# Reading an antibody interface with copper resistance protein C

Our starting design was an antibody Fv that sat against the strands of copper resistance protein C, with its heavy-chain CDR-H3 paired backbone to backbone along one of them. Everything here, structures and binding outcomes alike, was predicted by computer rather than measured.

The target sequence: MKNLLKVALGAAMLLSISAHAHDELISSTPGDGTLLTASPSQIKLTFSGEVRLISVELLSDSGDTQALDFTMSRTAQAVKEIPVADDLSAGTYTVEWRAMSSDSHRMSGAFSFEVK

The starting design: VH: QVQLVQSGAEVKKPGSSVKVSCKASGGTFSSYSIGWVRQAPGQGLEWVGSVVPIFGTANYARKFQGRVTITADKSSNIAYMELTSLRFEDTAVYYCAREPVKKGEGFVIIESSYMDVWGQGTTVTVSS VL: QSALTQPPSASGSPGQSVTISCTGTYNNIGKKNFVSWYQQHAGKVPKLMIFEVSKRPSGVPDRFSGSKSGNTASLTVSGLQAEDEADYYCSSLDTEDDEIVFGGGTKLTVL

Predicted structure:
């Protein structure tokens, strides 16, 4: 099995949506708190509205930065797909992100996943 | 009642680095962002960057990109600003300041973009 | 050169009103309500006076008020008192560049 099939095991996790929270992270792939049996080929972020993703970092449990193919765009998007440059070894990983919301607020957040 | 206490004055040579600390007391570090603002002698205020301590995410003014690193240690309630390749023009008082945040769903932090509590300032002098 | 333009000085007599302007762009003032104002007495740290254009923190007298029109924000100090003599800085978020920006400051003199 090729490493590309590992992405199919990623899970999206839906976040609770309040009546006034329209520019929040509503799901990610890998999902927060998920256990993957294979290294993901990409990080997918889905927001409740169109945002400008300013930065994204992928960190190992030792704090080392893992390579992502990310270029900041000034174009607002609700869905952003960020390729993971190299296969991830087994371990726990944290995604940290910053975005400008559609109503021009500075947002940041994080989620974690594990690779077997 | 949050108070921000900064490290003491520094005298540095051009080309060296300085690391200024900012310890928060009387509050929960996870409920705000820490911004860094400098003021050169006789000059105005200039934003350097900020950090959201709960995630460690930082943002820098483009003027300082590549020379500044802003970090936070949640366990000690200390934020740090390190500025490298110092120049004479970096002589200034460096302030840390609290930026209130709102929490959204799913551990989203929304920054308020104003600074309501200020540290006492740290004078950094760059001279040969 | 400051991203926001303020007059370098302003003055008034006790009891008068003084307005300090802060001019920027659509992206840093006109589009959204991120303007704040800071007071700095000589040798002291800055103090937040106004946030979100017109809101006052607890403990700031209501004689300090803020507003904006288009790309220009204004701080008005009414009932001017001697202790109002200080430098005043406007600040806002540049929503295009994701940076906090400041004005060059206005020295307010009470005559």
């Amino acid at each position: 099995m090729k490493n590309l099939l590992k992405v199919a095991l990623g899970a999206a996790m839906l976040l609770s949506i309040s009546a006034h929270a329209h520019d929040e992270l509503i799901s990610s792939t890998p999902g927060d708190g998920t256990l993957l049996t294979a290294s993901p080929s990409q990080i997918k972020l889905t927001f409740s509205g169109e945002v400008r993703l300013i930065s994204v970092e992928l960190l190992s449990d030792s704090g080392d930065t893992q390579a992502l193919d990310f270029t900041m765009s000034r174009t607002a998007q609700a869905v952003k797909e960020i390729p993971v440059a190299d296969d991830l070894s087994a371990g726990t990983y944290t995604v940290e992100w910053r975005a400008m919301s559609s109503d021009s607020h500075r947002m940041s957040g994080a989620f974690s996943f594990e690779v077997k | 009642q949050v108070q921000l206490v900064q490290s003491g004055a520094e005298v540095k040579k051009p080309g060296s680095s300085v690391k200024v600390s900012c310890k928060a007391s009387g509050g929960t570090f996870s409920s705000y962002s820490i911004g860094w603002v400098r003021q050169a002698p006789g000059q105005g205020l200039e934003w350097v960057g900020s950090v959201v301590p709960i995630f460690g995410t930082a943002n820098y003014a483009r003027k300082f990109q590549g020379r500044v690193t802003i970090t936070a240690d949640k366990s000690s309630n200390i934020a740090y600003m390190e500025l490298t390749s110092l120049r004479f023009e970096d002589t200034a008082v460096y302030y840390c300041a609290r930026e209130p945040v709102k929490k959204g769903e799913g551990f989203v932090i929304i920054e308020s973009s104003y600074m309501d509590v200020w540290g006492q300032g740290t004078t950094v002098t760059v001279s040969s | 050169q400051s991203a926001l333009t303020q007059p370098p000085s302003a003055s008034g007599s006790p009891g008068q009103s003084v307005t300090i302007s802060c001019t920027g762009t659509y992206n840093n003032i006109g589009k959204k309500n991120f303007v704040s104002w800071y007071q700095q007495h000589a040798g002291k740290v800055p103090k937040l006076m106004i946030f979100e254009v017109s809101k006052r923190p607890s403990g700031v007298p209501d004689r300090f008020s803020g507003s904006k029109s288009g790309n220009t924000a204004s701080l008005t100090v009414s009932g001017l008192q001697a202790e109002d003599e200080a430098d005043y800085y406007c600040s806002s978020l540049d929503t295009e560049d994701d940076e906090i920006v400041f004005g060059g400051g206005t020295k307010l003199t009470v005559l």

We'll number each chain sequentially, without an antibody scheme. Heavy-chain I109 and E111 made that backbone pairing with target S108 and R106, while heavy-chain E99 and E111 formed salt bridges to the same arginine. On one flank, heavy-chain F55 in CDR-H2 covered target S108 to A110. On the other, light-chain CDR-L1 met target D103 to H105, and the acidic CDR-L3 reached target R52, R74 and R98.

Each variant was built on the best design so far, which we'll call the template.

## 1. Heavy-chain F55->L/T57->P

Heavy-chain F55->L/T57->P left predicted affinity about where it was. Leucine covered target S108, G109 and A110 as phenylalanine had, so those contacts apparently needed no aromatic ring. Proline stayed against target E96 and exchanged R98 for E57. The starting design remained the template.

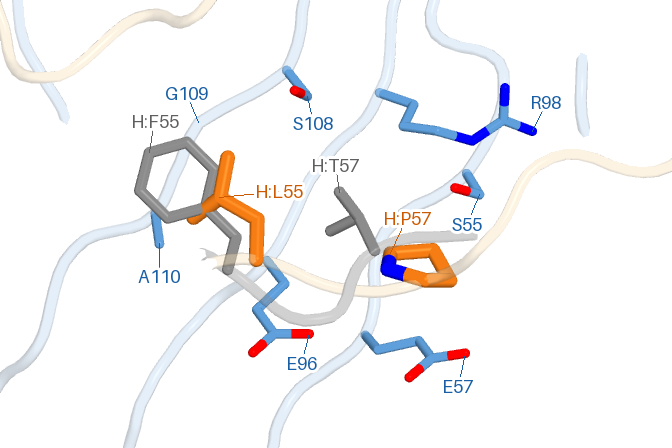
Heavy-chain F55->L/T57->P, with old side chains in gray, new ones in orange, and target residues including E96, R98 and S108 in blue. Each close-up shows one of several predicted models, with close polar atoms joined by dashes; the text counts only contacts that most of the models share.

## 2. Heavy-chain I110->N/S113->E and light-chain K31->H

Heavy-chain I110->N/S113->E with light-chain K31->H gave a predicted loss and was dropped. In the template, the isoleucine rested on target H105, the serine hydrogen-bonded to R106, and the lysine grazed S104. The variant could not be placed reliably on the target, so we can neither describe its contacts nor blame one substitution.

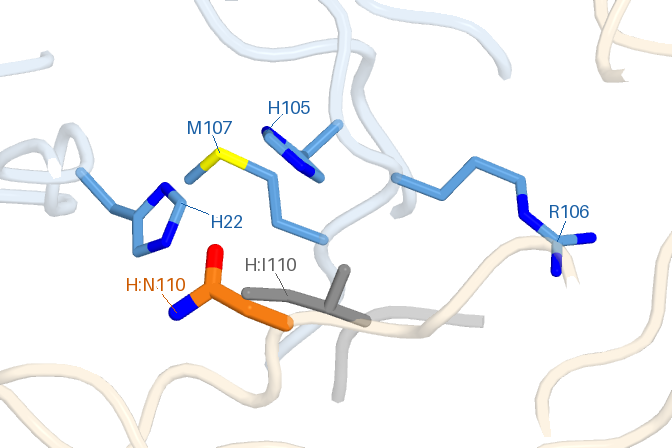
Heavy-chain I110->N beside target H22, H105, R106 and M107.

## 3. Light-chain D98->E

Light-chain D98->E was predicted to stabilize the complex, and it entered the template. The CDR-L3 aspartate had formed a salt bridge with target R98. Glutamate paired with target R52 instead, kept the contact with M100 and added I54. The charge was the same, so the benefit probably came from the reach of an extra methylene.

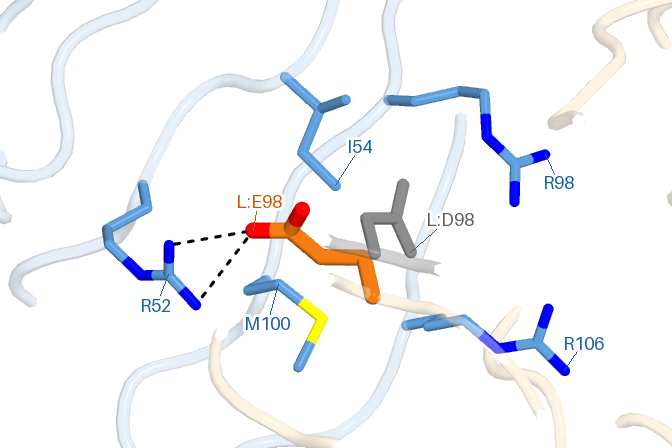
Light-chain D98->E among target R52, I54, R98 and M100.

## 4. Light-chain T95->Y

Predicted affinity fell with light-chain T95->Y. Tyrosine preserved the backbone hydrogen bond to target R52 and the contact with S104, and added packing against R52 and M100. Those contacts don't explain the loss, though the ring may have been awkward to accommodate. Threonine stayed.

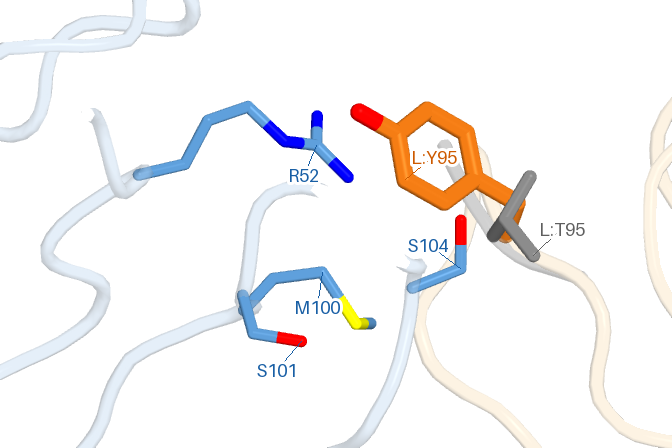
Light-chain T95->Y near target R52, M100 and S104.

## 5. Heavy-chain F107->G/S113->N

Heavy-chain F107->G/S113->N, both in CDR-H3, brought a predicted gain and became the template. Phenylalanine had only skimmed target D32 and S108 to A110, and glycine just brushed S108. Asparagine kept serine's hydrogen bond to target R106. Meanwhile, light-chain K31 and K32 gained hydrogen bonds to target S104 and the D103 backbone, respectively. Perhaps the loop settled better, but neither substitution was tested alone.

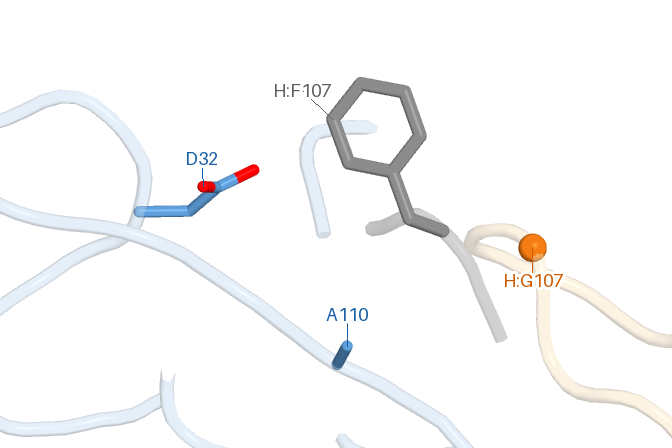
Heavy-chain F107->G with target D32 and A110.

## 6. Heavy-chain E105->D

Heavy-chain E105->D made no appreciable difference to predicted binding and was not kept. Target E24 gained a backbone hydrogen bond from heavy-chain G106 and packing from heavy-chain V108. But notice that either acid lay against that negatively charged target residue, so shortening the side chain presumably left the repulsion in place.

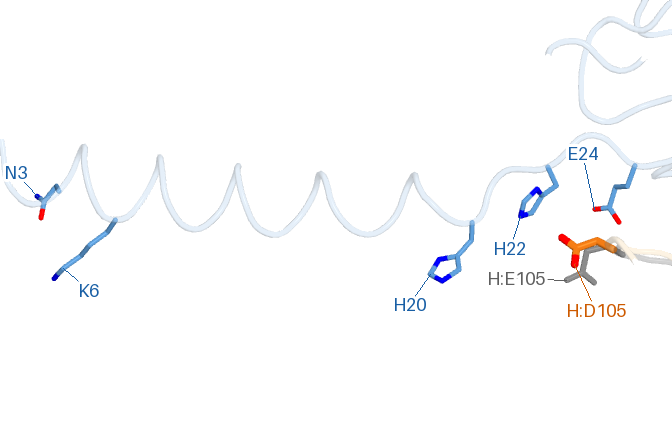
Heavy-chain E105->D alongside target H20, H22 and E24.

## 7. Light-chain L93->D

Light-chain L93->D was predicted to destabilize the complex severely, so the template kept leucine. That leucine had packed against target R106, and aspartate actually formed a salt bridge with it. However, hydrogen bonds from heavy-chain N113 to target R106 and from light-chain K31 to target S104 disappeared. The arginine already had acidic partners, and another may not have repaid the cost of burying a charge and losing nonpolar packing.

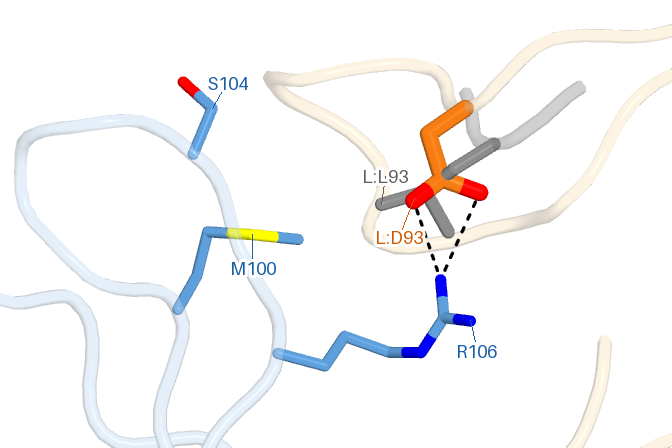
Light-chain L93->D next to target M100, S104 and R106.

## 8. Heavy-chain F55->N

With heavy-chain F55->N, predicted affinity rose, and the substitution was carried forward. Where phenylalanine had lain across target S108 to A110, asparagine hydrogen-bonded to S108 and touched G109. Neighbouring heavy-chain T57 also gained a hydrogen bond to target S108. Recall that the variant carrying leucine here was neutral: this patch seemed to tolerate nonpolar cover but prefer a polar partner.

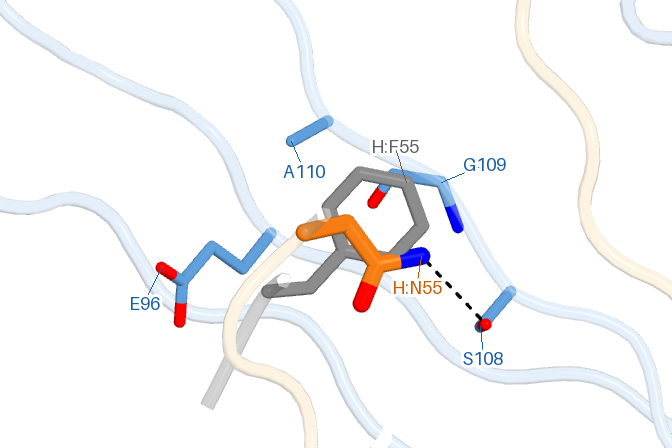
Heavy-chain F55->N with target E96, S108, G109 and A110.

## 9. Light-chain L93->W

Light-chain L93->W produced a predicted loss and was set aside. Tryptophan still lay against target R106, but light-chain I100 no longer did, and light-chain K31 and K32 lost their hydrogen bonds. The likely reading is that the large ring crowded a space that suited leucine.

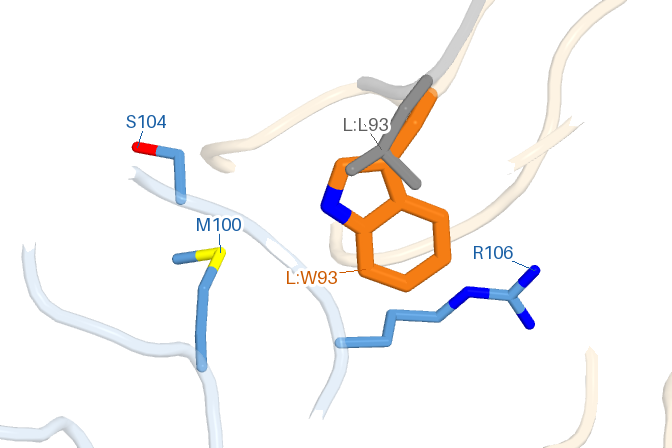
Light-chain L93->W beside target M100, S104 and R106.

## 10. Heavy-chain G56->Y/V108->L and light-chain K32->D

Combining heavy-chain G56->Y/V108->L with light-chain K32->D lowered predicted affinity, and the template stood. Glycine had grazed target E96, whereas tyrosine found no lasting contact. Leucine touched target E24, W97 and M107, just as valine had. Aspartate lost lysine's hydrogen bond to the target D103 backbone and put an acid near an acid. The bond from heavy-chain T57 to target S108 also went, leaving several possible causes.

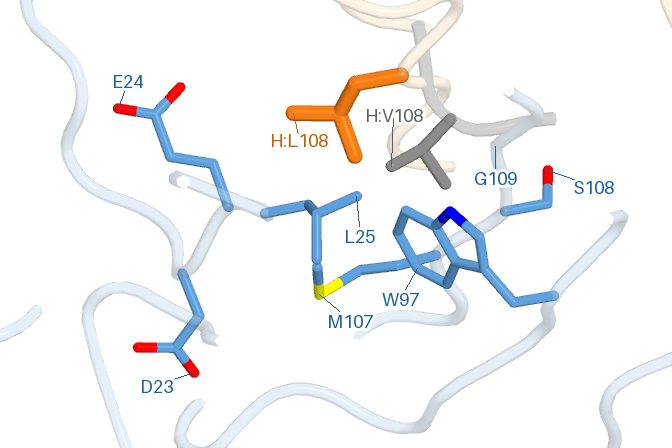
Heavy-chain V108->L among target E24, L25, W97 and M107.

## 11. Heavy-chain N113->G

Predicted affinity held steady with heavy-chain N113->G, and asparagine stayed in the template. Glycine gave up the hydrogen bond to target R106, while heavy-chain V108 picked up contact with target L25. That bond was apparently dispensable, or its loss was offset elsewhere.

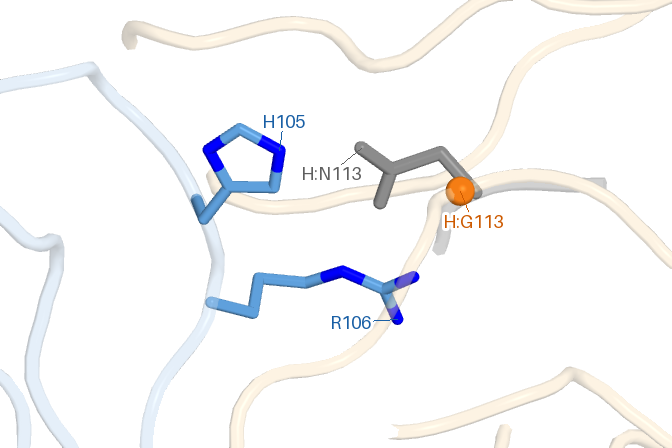
Heavy-chain N113->G near target H105 and R106.

## 12. Heavy-chain G56->S/E105->R/E111->Q

Heavy-chain G56->S/E105->R/E111->Q was predicted to stabilize the complex and became the template. Serine, like glycine, hardly reached target E96. Arginine removed the like-charge pairing with target E24, still packed against it, and made a backbone hydrogen bond with L25. Glutamine surrendered the salt bridges to target R98 and R106 but kept the backbone pairing. Relief of repulsion is an attractive explanation, although the gain belongs to all three substitutions together.

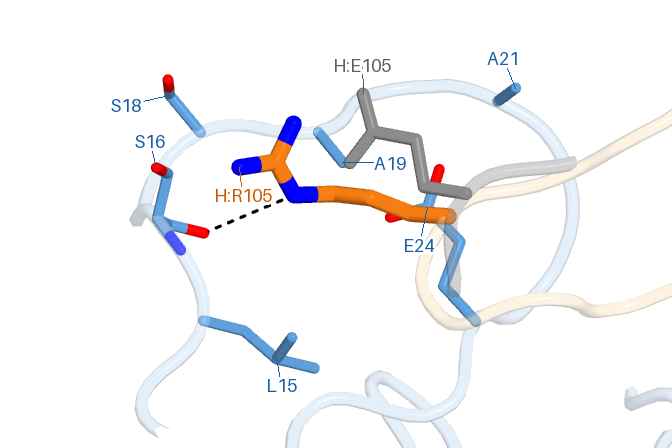
Heavy-chain E105->R with target S18, A19, A21 and E24.

## 13. Heavy-chain I109->R

Predicted affinity fell sharply with heavy-chain I109->R, which was discarded. The backbone bond to target S108 survived, but heavy-chain T57 lost its hold on that serine, and heavy-chain N55 left target G109. New bonds from heavy-chain S56 to target E96 evidently did not compensate. A long, charged side chain here may have disturbed how CDR-H2 sat.

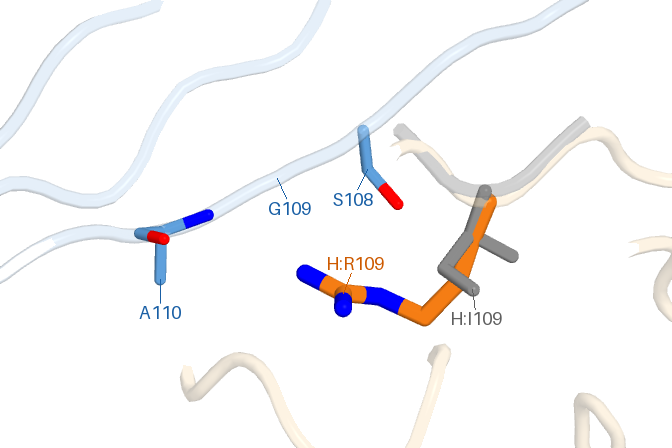
Heavy-chain I109->R alongside target S108, G109 and A110.

## 14. Heavy-chain T57->S/I109->F and light-chain L93->F

Heavy-chain T57->S/I109->F with light-chain L93->F came out as a predicted loss, leaving the template unchanged. Serine kept threonine's contact with target R98 but lost S108. The heavy-chain phenylalanine preserved the backbone pairing, and the light-chain one touched target M100 as well as R106. Elsewhere, light-chain contacts with target R52 and I54 were reduced. Both the lost hydrogen bonding and the added bulk could have contributed.

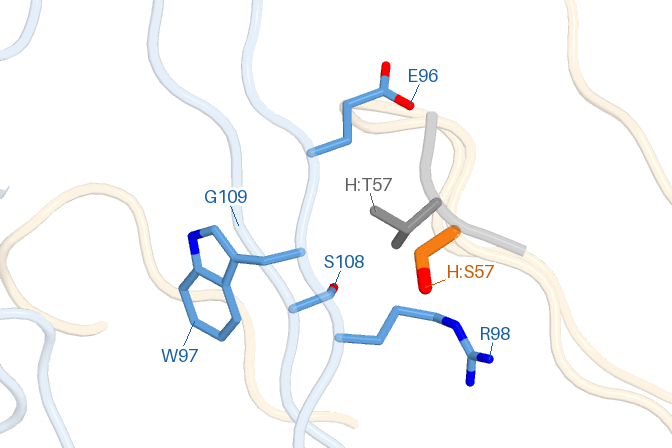
Heavy-chain T57->S near target E96, R98 and S108.

## 15. Light-chain I100->E

Light-chain I100->E was essentially neutral for predicted binding and was not adopted. Glutamate retained isoleucine's packing against target R106 and added a salt bridge, while heavy-chain N59 switched its hydrogen bond from target R106 to R98. The arginine seems simply to have traded partners.

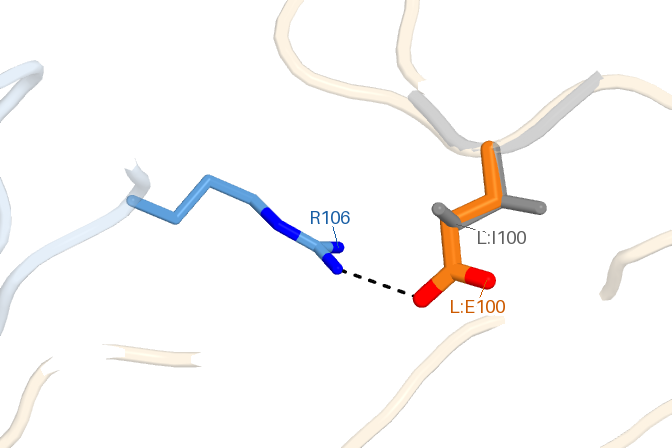
Light-chain I100->E beside target R106.

## The resulting design and what this target wants

The best design was variant 12, with predicted binding far better than the starting design's. It carried heavy-chain F55->N/G56->S/E105->R/F107->G/E111->Q/S113->N and light-chain D98->E.

Its sequence: VH: QVQLVQSGAEVKKPGSSVKVSCKASGGTFSSYSIGWVRQAPGQGLEWVGSVVPINSTANYARKFQGRVTITADKSSNIAYMELTSLRFEDTAVYYCAREPVKKGRGGVIIQSNYMDVWGQGTTVTVSS VL: QSALTQPPSASGSPGQSVTISCTGTYNNIGKKNFVSWYQQHAGKVPKLMIFEVSKRPSGVPDRFSGSKSGNTASLTVSGLQAEDEADYYCSSLDTEDEEIVFGGGTKLTVL

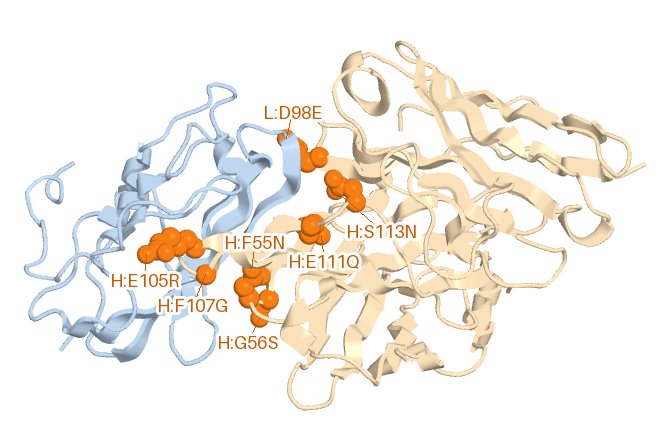
The whole final complex, with the target pale blue, the binder pale orange and side chains that differ from the start as orange spheres.

So what should we take away? The predictions favored a CDR-H3 paired with the target backbone, through heavy-chain I109 and Q111 against target S108 and R106. Nonpolar side chains accompanied that pairing, with heavy-chain V108 on target W97 and M107, and heavy-chain I110 on target H22 and H105. Glycine at heavy-chain 107 and arginine at heavy-chain 105, beside target E24, were favored too, though only within combinations.

On the flanks, the predictions favored compact hydrogen-bonding residues, heavy-chain N55 and T57, facing target S108. They also preferred an acid at light-chain 98 long enough to reach target R52 while lying against I54 and M100.

Target R106 was central, held by heavy-chain E99 and N59 and by light-chain L93, where a medium-sized nonpolar side chain fared best. Further salt bridges to that arginine brought no predicted gain. The substitutions to avoid, on these predictions, were an acid or a large ring at light-chain 93, tyrosine at light-chain 95, and arginine at heavy-chain 109.